Student: What is the target?

Tutor: A bacterial acylphosphatase, a small enzyme that hydrolyses acyl phosphates. The site spans two helices, a loop and the strand that follows it.

Student: These are the starting sequences, each numbered sequentially, with no antibody numbering scheme.

Target: MADREAHVIVSGRVQGVWFRASTKEAADRVGARGWVRNLPDGRVEALIQGSEEQVRAVIDFMKVGPPGARVEDIQVVWKEPDQVYDSFSITYA

Nanobody binder: QVQLQESGGGLVQAGDSLRLSCTTSGSISSILATGWFRQAPGEEREFGASIFKIGLTFYADSVKGRFTISRDNAKNTVYLQMNSLKAEDTAVYYCAASTGISTYTVEQTDYWGQGTQVTVSS

Predicted structure:
Amino acid sequence: MADREAHVIVSGRVQGVWFRASTKEAADRVGARGWVRNLPDGRVEALIQGSEEQVRAVIDFMKVGPPGARVEDIQVVWKEPDQVYDSFSITYA
Amino acid sequence: QVQLQESGGGLVQAGDSLRLSCTTSGSISSILATGWFRQAPGEEREFGASIFKIGLTFYADSVKGRFTISRDNAKNTVYLQMNSLKAEDTAVYYCAASTGISTYTVEQTDYWGQGTQVTVSS
Repeated sequence: MADREAHVIVSGRVQGVWFRASTKEAADRVGARGWVRNLPDGRVEALIQGSEEQVRAVIDFMKVGPPGARVEDIQVVWKEPDQVYDSFSITYA
Repeated sequence: QVQLQESGGGLVQAGDSLRLSCTTSGSISSILATGWFRQAPGEEREFGASIFKIGLTFYADSVKGRFTISRDNAKNTVYLQMNSLKAEDTAVYYCAASTGISTYTVEQTDYWGQGTQVTVSS
């Protein structure tokens, strides 16, 4: 019933390794919504909406990342959605 | 806390197929991705293929199109179907698992199997 939302930041070798594209594929596979983007400081940021199960599934993927990635840290903040997304997209600032 | 056991290696001829198995036990609920690395004689251990809990798969360019990774959750087993084998596929194949913040490098992989030898003769 109620959607959940997580704000996620990953650090490490996470840009230039298809991280955003892989995250979108993971999100689309489980039906999660939101966005993912590169940050200027080299980190990757995502906002993930869906059921708790859907959101956790995308977070679990981001803890590992695609081949070539080296995830060194992940920060997750759960919050109440105040905007509804209908798809998962790659964005830029 | 996680044990990985490979099986299915052996000696085959170029062009043959072979299926490797990796059975996991222990704290398996913590596994986020399982995969295969390989190490040819005199080479560094290199990534081959991986499969995530959600079914997403990745392959090294050198095996893409010839190898297929799959999972049987009822048996806690991940398979590597290797088709159209070549002499350069000769290596020790290691099952590998990630339970958290790690990458597909040897130094970042959380658990390893003991390895199974695959030898492809011409």

What kind of evidence do we have?

Tutor: All structures and binding effects here are computed predictions, not laboratory measurements. Each mutant is compared with the parent sequence, the best design so far.

Student: What does L32F do in the binder's CDR1?

Tutor: It is predicted to bind far worse. Leu32 rests against the target's Asp60, Lys63 and Val64, while phenylalanine leaves no reliable binding pose. The ring may fit poorly against this helix.

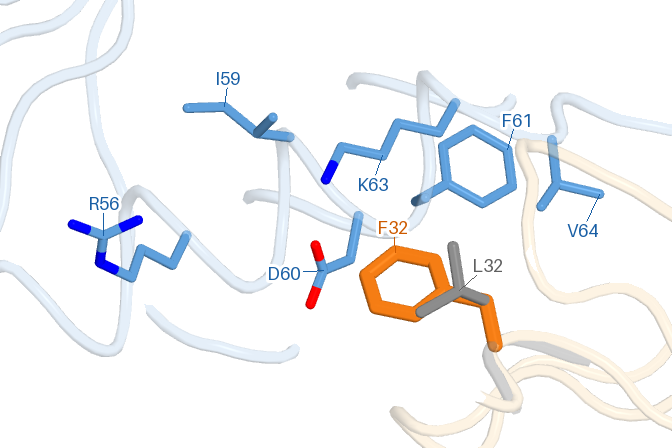
L32F overlaid on the parent pose near target Asp60, Lys63 and Val64, with the old side chain gray, the new one orange and target residues blue. Dashes in these pictures mark polar contacts in a single prediction; the text goes by what most predictions agree on, which may be fewer bonds.

Student: And L56N, in CDR2?

Tutor: A large predicted loss. Leu56 lies against the target's Glu25, Ala26 and Phe61, and the mutant has no dependable pose. A polar amide probably suits this greasy patch badly.

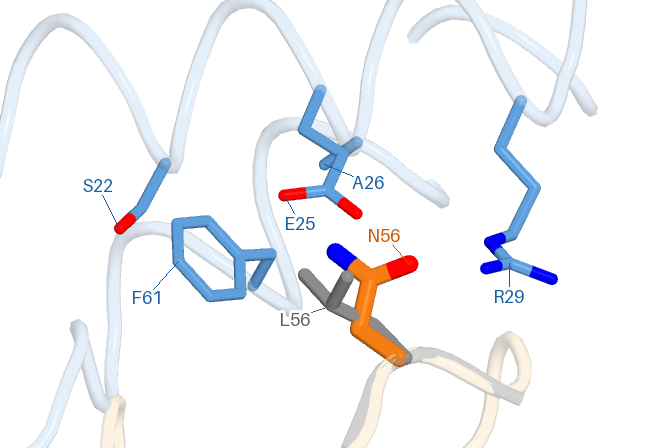
L56N overlaid on the parent pose near target Glu25, Ala26 and Phe61.

Student: What about L32W?

Tutor: The predicted effect is strongly negative. Tryptophan is bulkier still than phenylalanine, and again no trustworthy pose replaces leucine's fit against the helix.

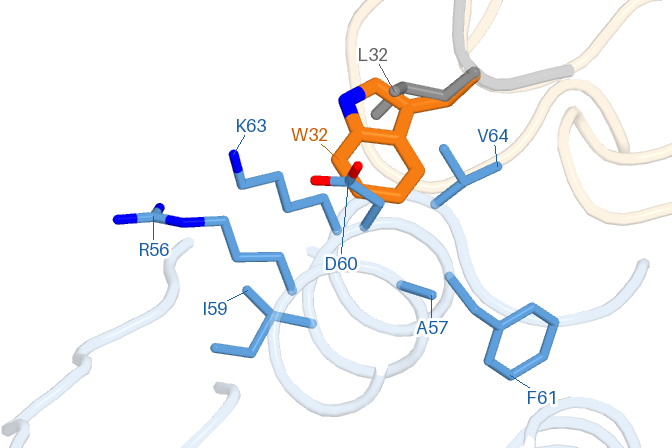
L32W overlaid on the parent pose near target Asp60, Lys63 and Val64.

Student: How does L56Q+Q108Y fare?

Tutor: It badly underperforms in silico, with no convincing pose. The swaps replace Leu56 and CDR3's Gln108, which touches the target's Arg70. Another amide at 56 is a plausible cause, but the two effects cannot be separated.

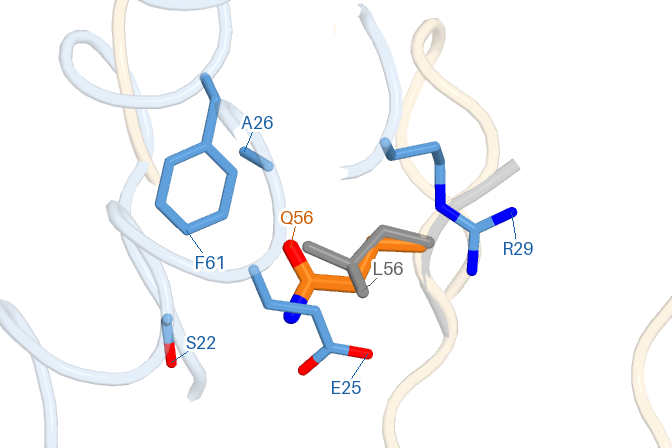
L56Q overlaid on the parent pose near target Glu25, Ala26 and Phe61.

Student: G100D, in CDR3?

Tutor: It is predicted to be deleterious. Gly100 grazes the target's Lys63 and Val64. Aspartate finds no stable partner, and the binder's Ile101 loses target Glu72, so the loop may need glycine's flexibility.

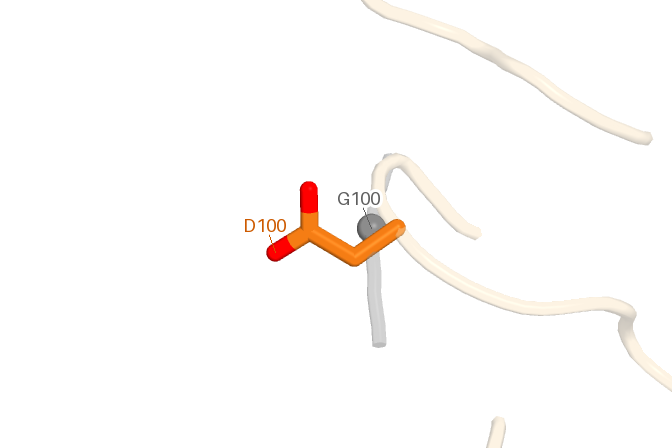
G100D with the parent laid onto the new pose, and no target residue near enough to draw.

Student: What does G55E do in CDR2?

Tutor: It is predicted to be neutral. Glycine and glutamate both just brush the target's Arg29, and the opposite charges form no salt bridge.

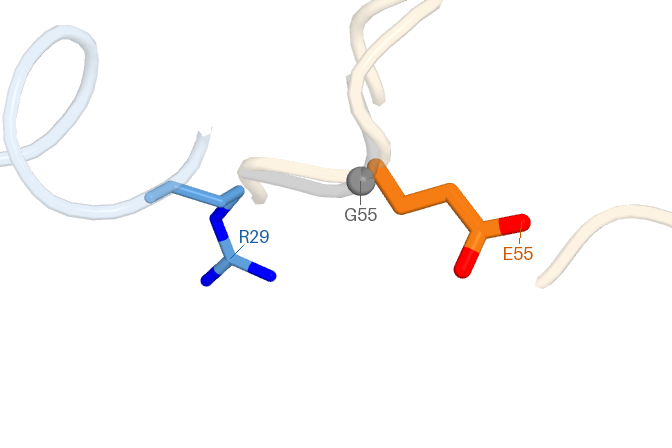
G55E beside target Arg29.

Student: And L32H?

Tutor: It is predicted to bind worse, though by less than the larger rings. Leucine's contacts with target Asp60, Lys63 and Val64 give way to an uncertain pose, perhaps because histidine is flat and polar.

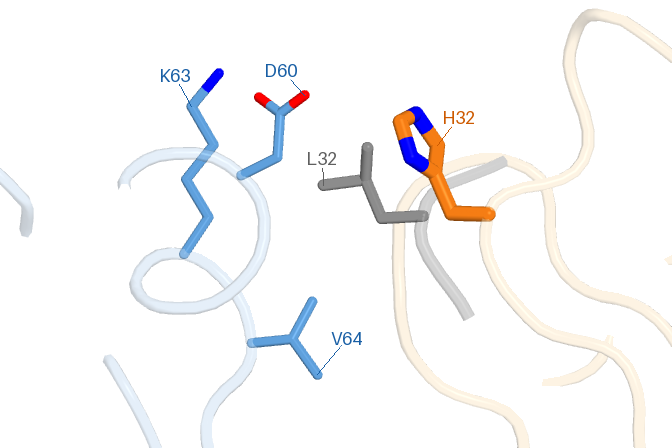
L32H beside target Asp60, Lys63 and Val64.

Student: What about F58Q, in CDR2?

Tutor: The predicted loss is large. Phe58 nestles among the target's Ser22, Phe61, Pro66 and Pro67, and glutamine yields no reliable pose. Aromatic rings pack well against prolines and other rings, which an amide probably cannot match.

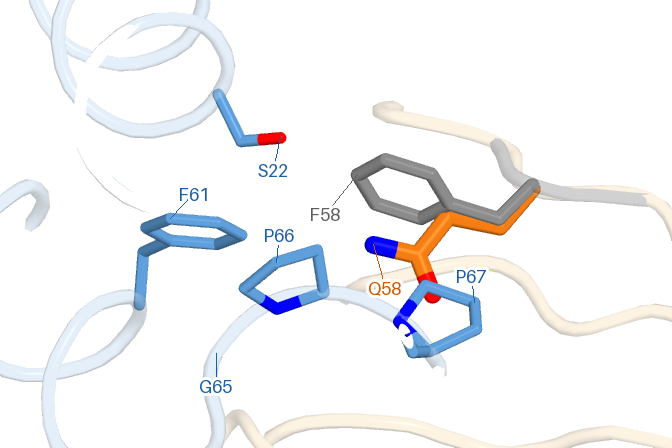
F58Q overlaid on the parent pose near target Ser22, Phe61, Pro66 and Pro67.

Student: How does Q108L do?

Tutor: It outperforms the parent sequence in silico and takes its place. Gln108 touches target Arg70, whereas leucine makes no lasting contact, so the contacts do not explain the gain.

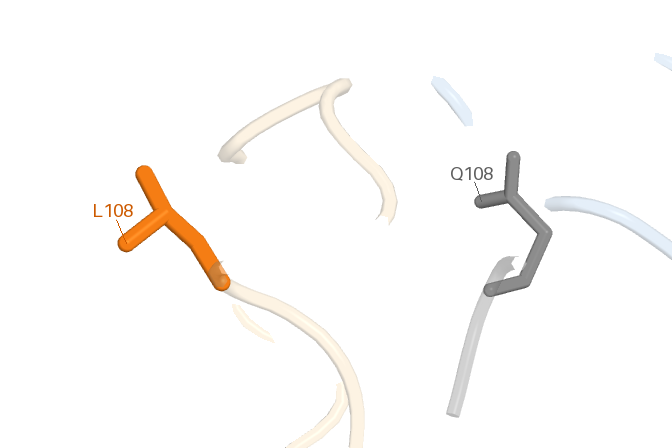
Q108L with the parent laid onto the new pose, and no target residue near enough to draw.

Student: And S98F, in CDR3?

Tutor: The predicted effect is positive, and the swap is kept. Serine only skims the target's Val64, while phenylalanine packs against it. The binder's Ile101 also gains target Asp73 and Ile74, and its Thr103 gains Arg70, suggesting a better seated loop.

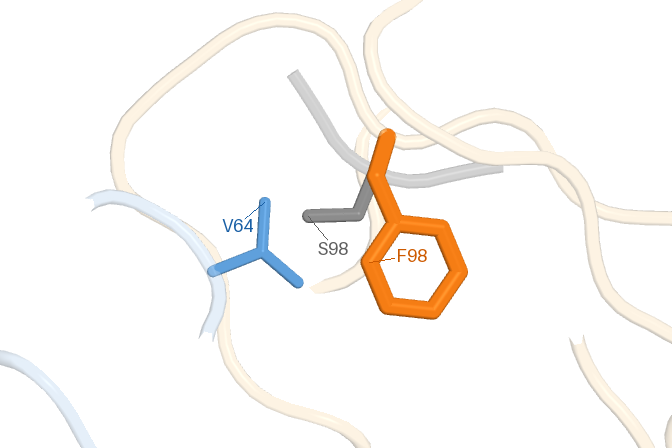
S98F beside target Val64.

Student: What does T103I do in that loop?

Tutor: It is predicted to bind worse. Both threonine and isoleucine lie against target Arg70, so the contacts offer no clear reason.

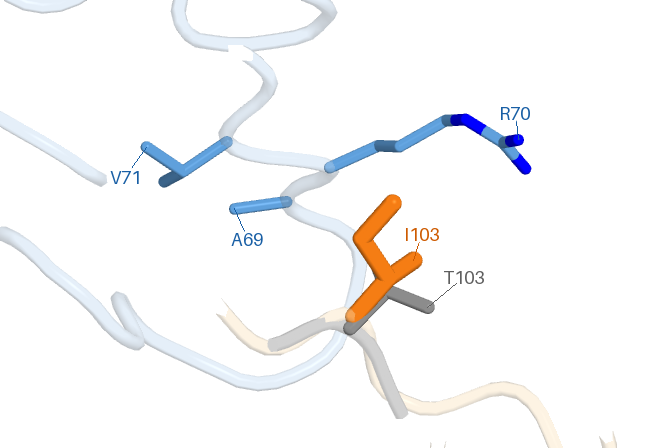
T103I beside target Ala69, Arg70 and Val71.

Student: K53R, in CDR2?

Tutor: The prediction is essentially unchanged, so lysine stays. It has no persistent target contact, while arginine forms a salt bridge with target Asp60. Exposed charge pairs often add little, because water competes for them.

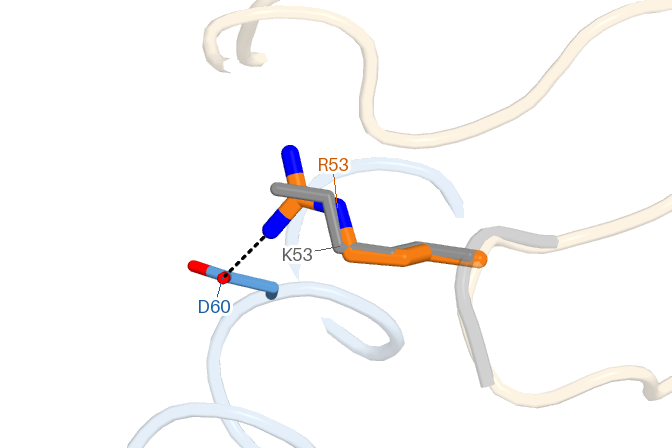
K53R beside target Asp60.

Student: What about T103I+D110V?

Tutor: The pair is predicted to be beneficial and joins the parent sequence. The pose shifts, and position 103 leaves target Arg70 for Arg56, Ile59 and Trp78, a setting with ample nonpolar surface. The binder's Ser102 gains a backbone hydrogen bond to Lys63, while its Tyr104 packs against Val76 and hydrogen-bonds to Trp78. In exchange, binder Leu32, Phe98 and Ile101 lose Lys63, Val64 and Val71, respectively.

Student: Which swap is responsible?

Tutor: T103I alone is a predicted loss, so D110V makes the difference alongside it, but is never tried alone. Neither residue at CDR3 position 110 holds a target contact, so it may act through the loop's shape.

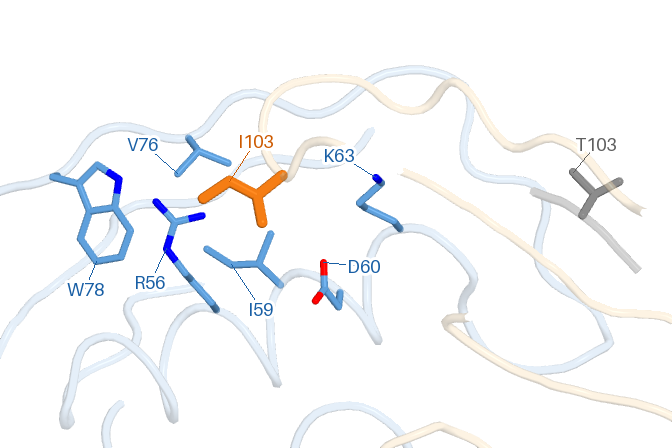
T103I near target Arg56, Ile59 and Trp78, with the parent laid onto the new pose.

Student: How does L56H+F58S fare?

Tutor: It is predicted to be highly deleterious. Two hydrophobic side chains around target Phe61 turn polar, and no credible pose remains. Either swap, or both, could be responsible.

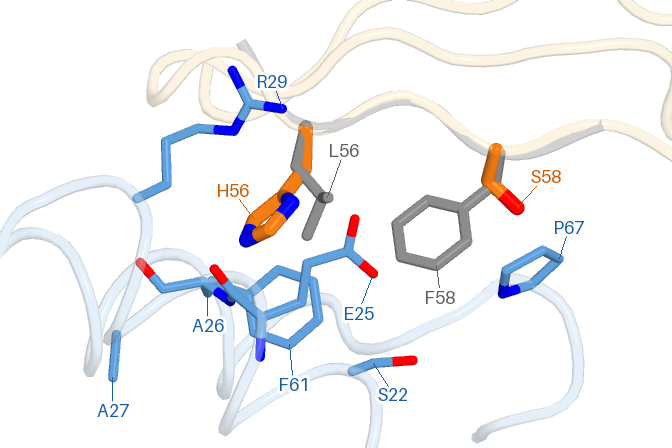
L56H+F58S overlaid on the parent pose near target Ser22, Glu25, Ala26, Phe61 and Pro67.

Student: And L32A?

Tutor: A large predicted loss. Alanine scarcely reaches target Asp60 and Val64, which leucine packs against. CDR3 also loses Ser102's hydrogen bond and its contacts with target Ile59 and Val76. With rings faring poorly too, leucine's size and shape seem to matter.

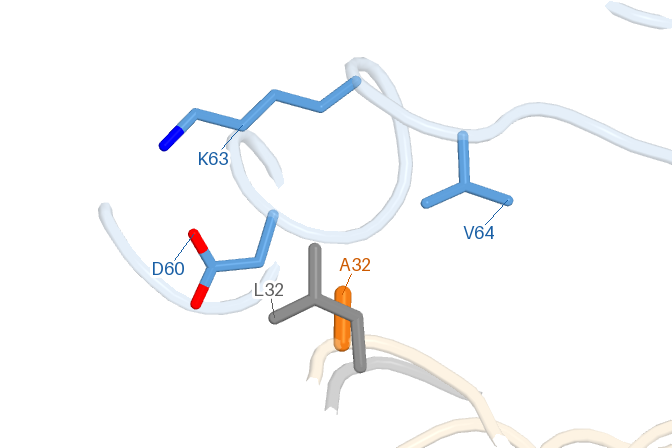
L32A beside target Asp60, Lys63 and Val64.

Student: What about L32F+I54Q?

Tutor: It underperforms by a wide margin in silico. Phe32 touches target Asp60, Lys63 and Val64, but CDR2's position 54 trades Ala26, Arg29 and Val30 for Ala57 alone. The pose shifts, with binder Leu56 losing Glu25 and Phe61, and Phe58 losing Pro66. New contacts with target Arg29, Val64 and Trp78 apparently do not compensate. Since L32F is already a predicted loss alone, I54Q's share is unclear.

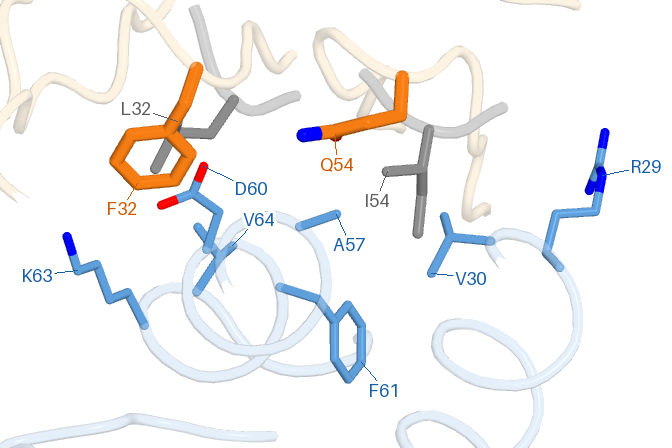
L32F+I54Q near target Arg29, Val30, Ala57, Asp60, Lys63 and Val64.

Student: And F58V?

Tutor: It is predicted to bind much worse. Valine keeps target Pro67 but loses Ser22, Phe61 and Pro66. Being hydrophobic is apparently not enough without the ring's reach.

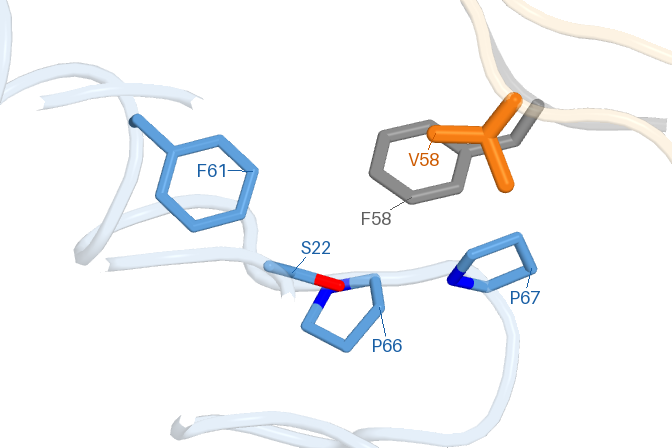
F58V beside target Ser22, Phe61, Pro66 and Pro67.

Student: Which design comes out best overall?

Tutor: The one carrying S98F+T103I+Q108L+D110V, predicted to bind far better than the start, with a confidently modelled interface.

Its sequence is: QVQLQESGGGLVQAGDSLRLSCTTSGSISSILATGWFRQAPGEEREFGASIFKIGLTFYADSVKGRFTISRDNAKNTVYLQMNSLKAEDTAVYYCAAFTGISIYTVELTVYWGQGTQVTVSS

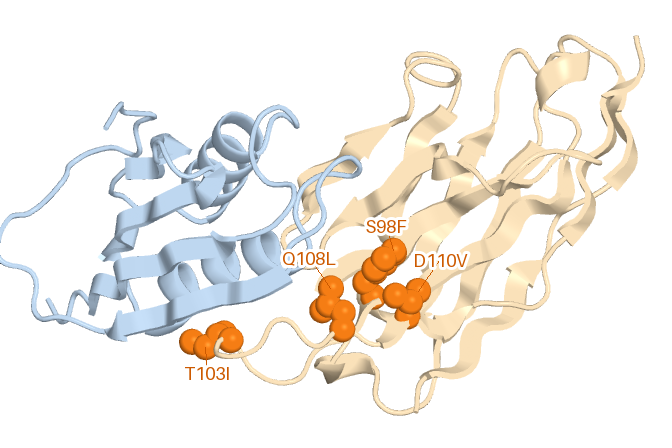
The final complex, with the target pale blue, the binder pale orange and the changed side chains as orange spheres.

Student: So what does this target want from a binder?

Tutor: The predictions favor a hydrophobic core around the target's Phe61 and Val64. That means a medium, branched side chain at binder position 32, a nonpolar one at 56 and an aromatic ring at 58. Binder Phe47, Phe52 and Ile54 complete this surface, though none is varied alone.

In CDR3 they favor Phe98, Leu108, and Ile103 together with Val110. In the final model, binder Ile103 and Tyr104 meet target Trp78, Val106 lies along Glu72 to Ile74, and Leu108 reaches Lys63 and Val64. Binder Ser102 and Thr105 make backbone hydrogen bonds to Lys63.

The predictions argue against rings or alanine at 32, polar side chains at 56 or 58, valine at 58 and aspartate at 100. Charge pairing from 53 or 55 offers no predicted gain, so the preference is for close nonpolar fit.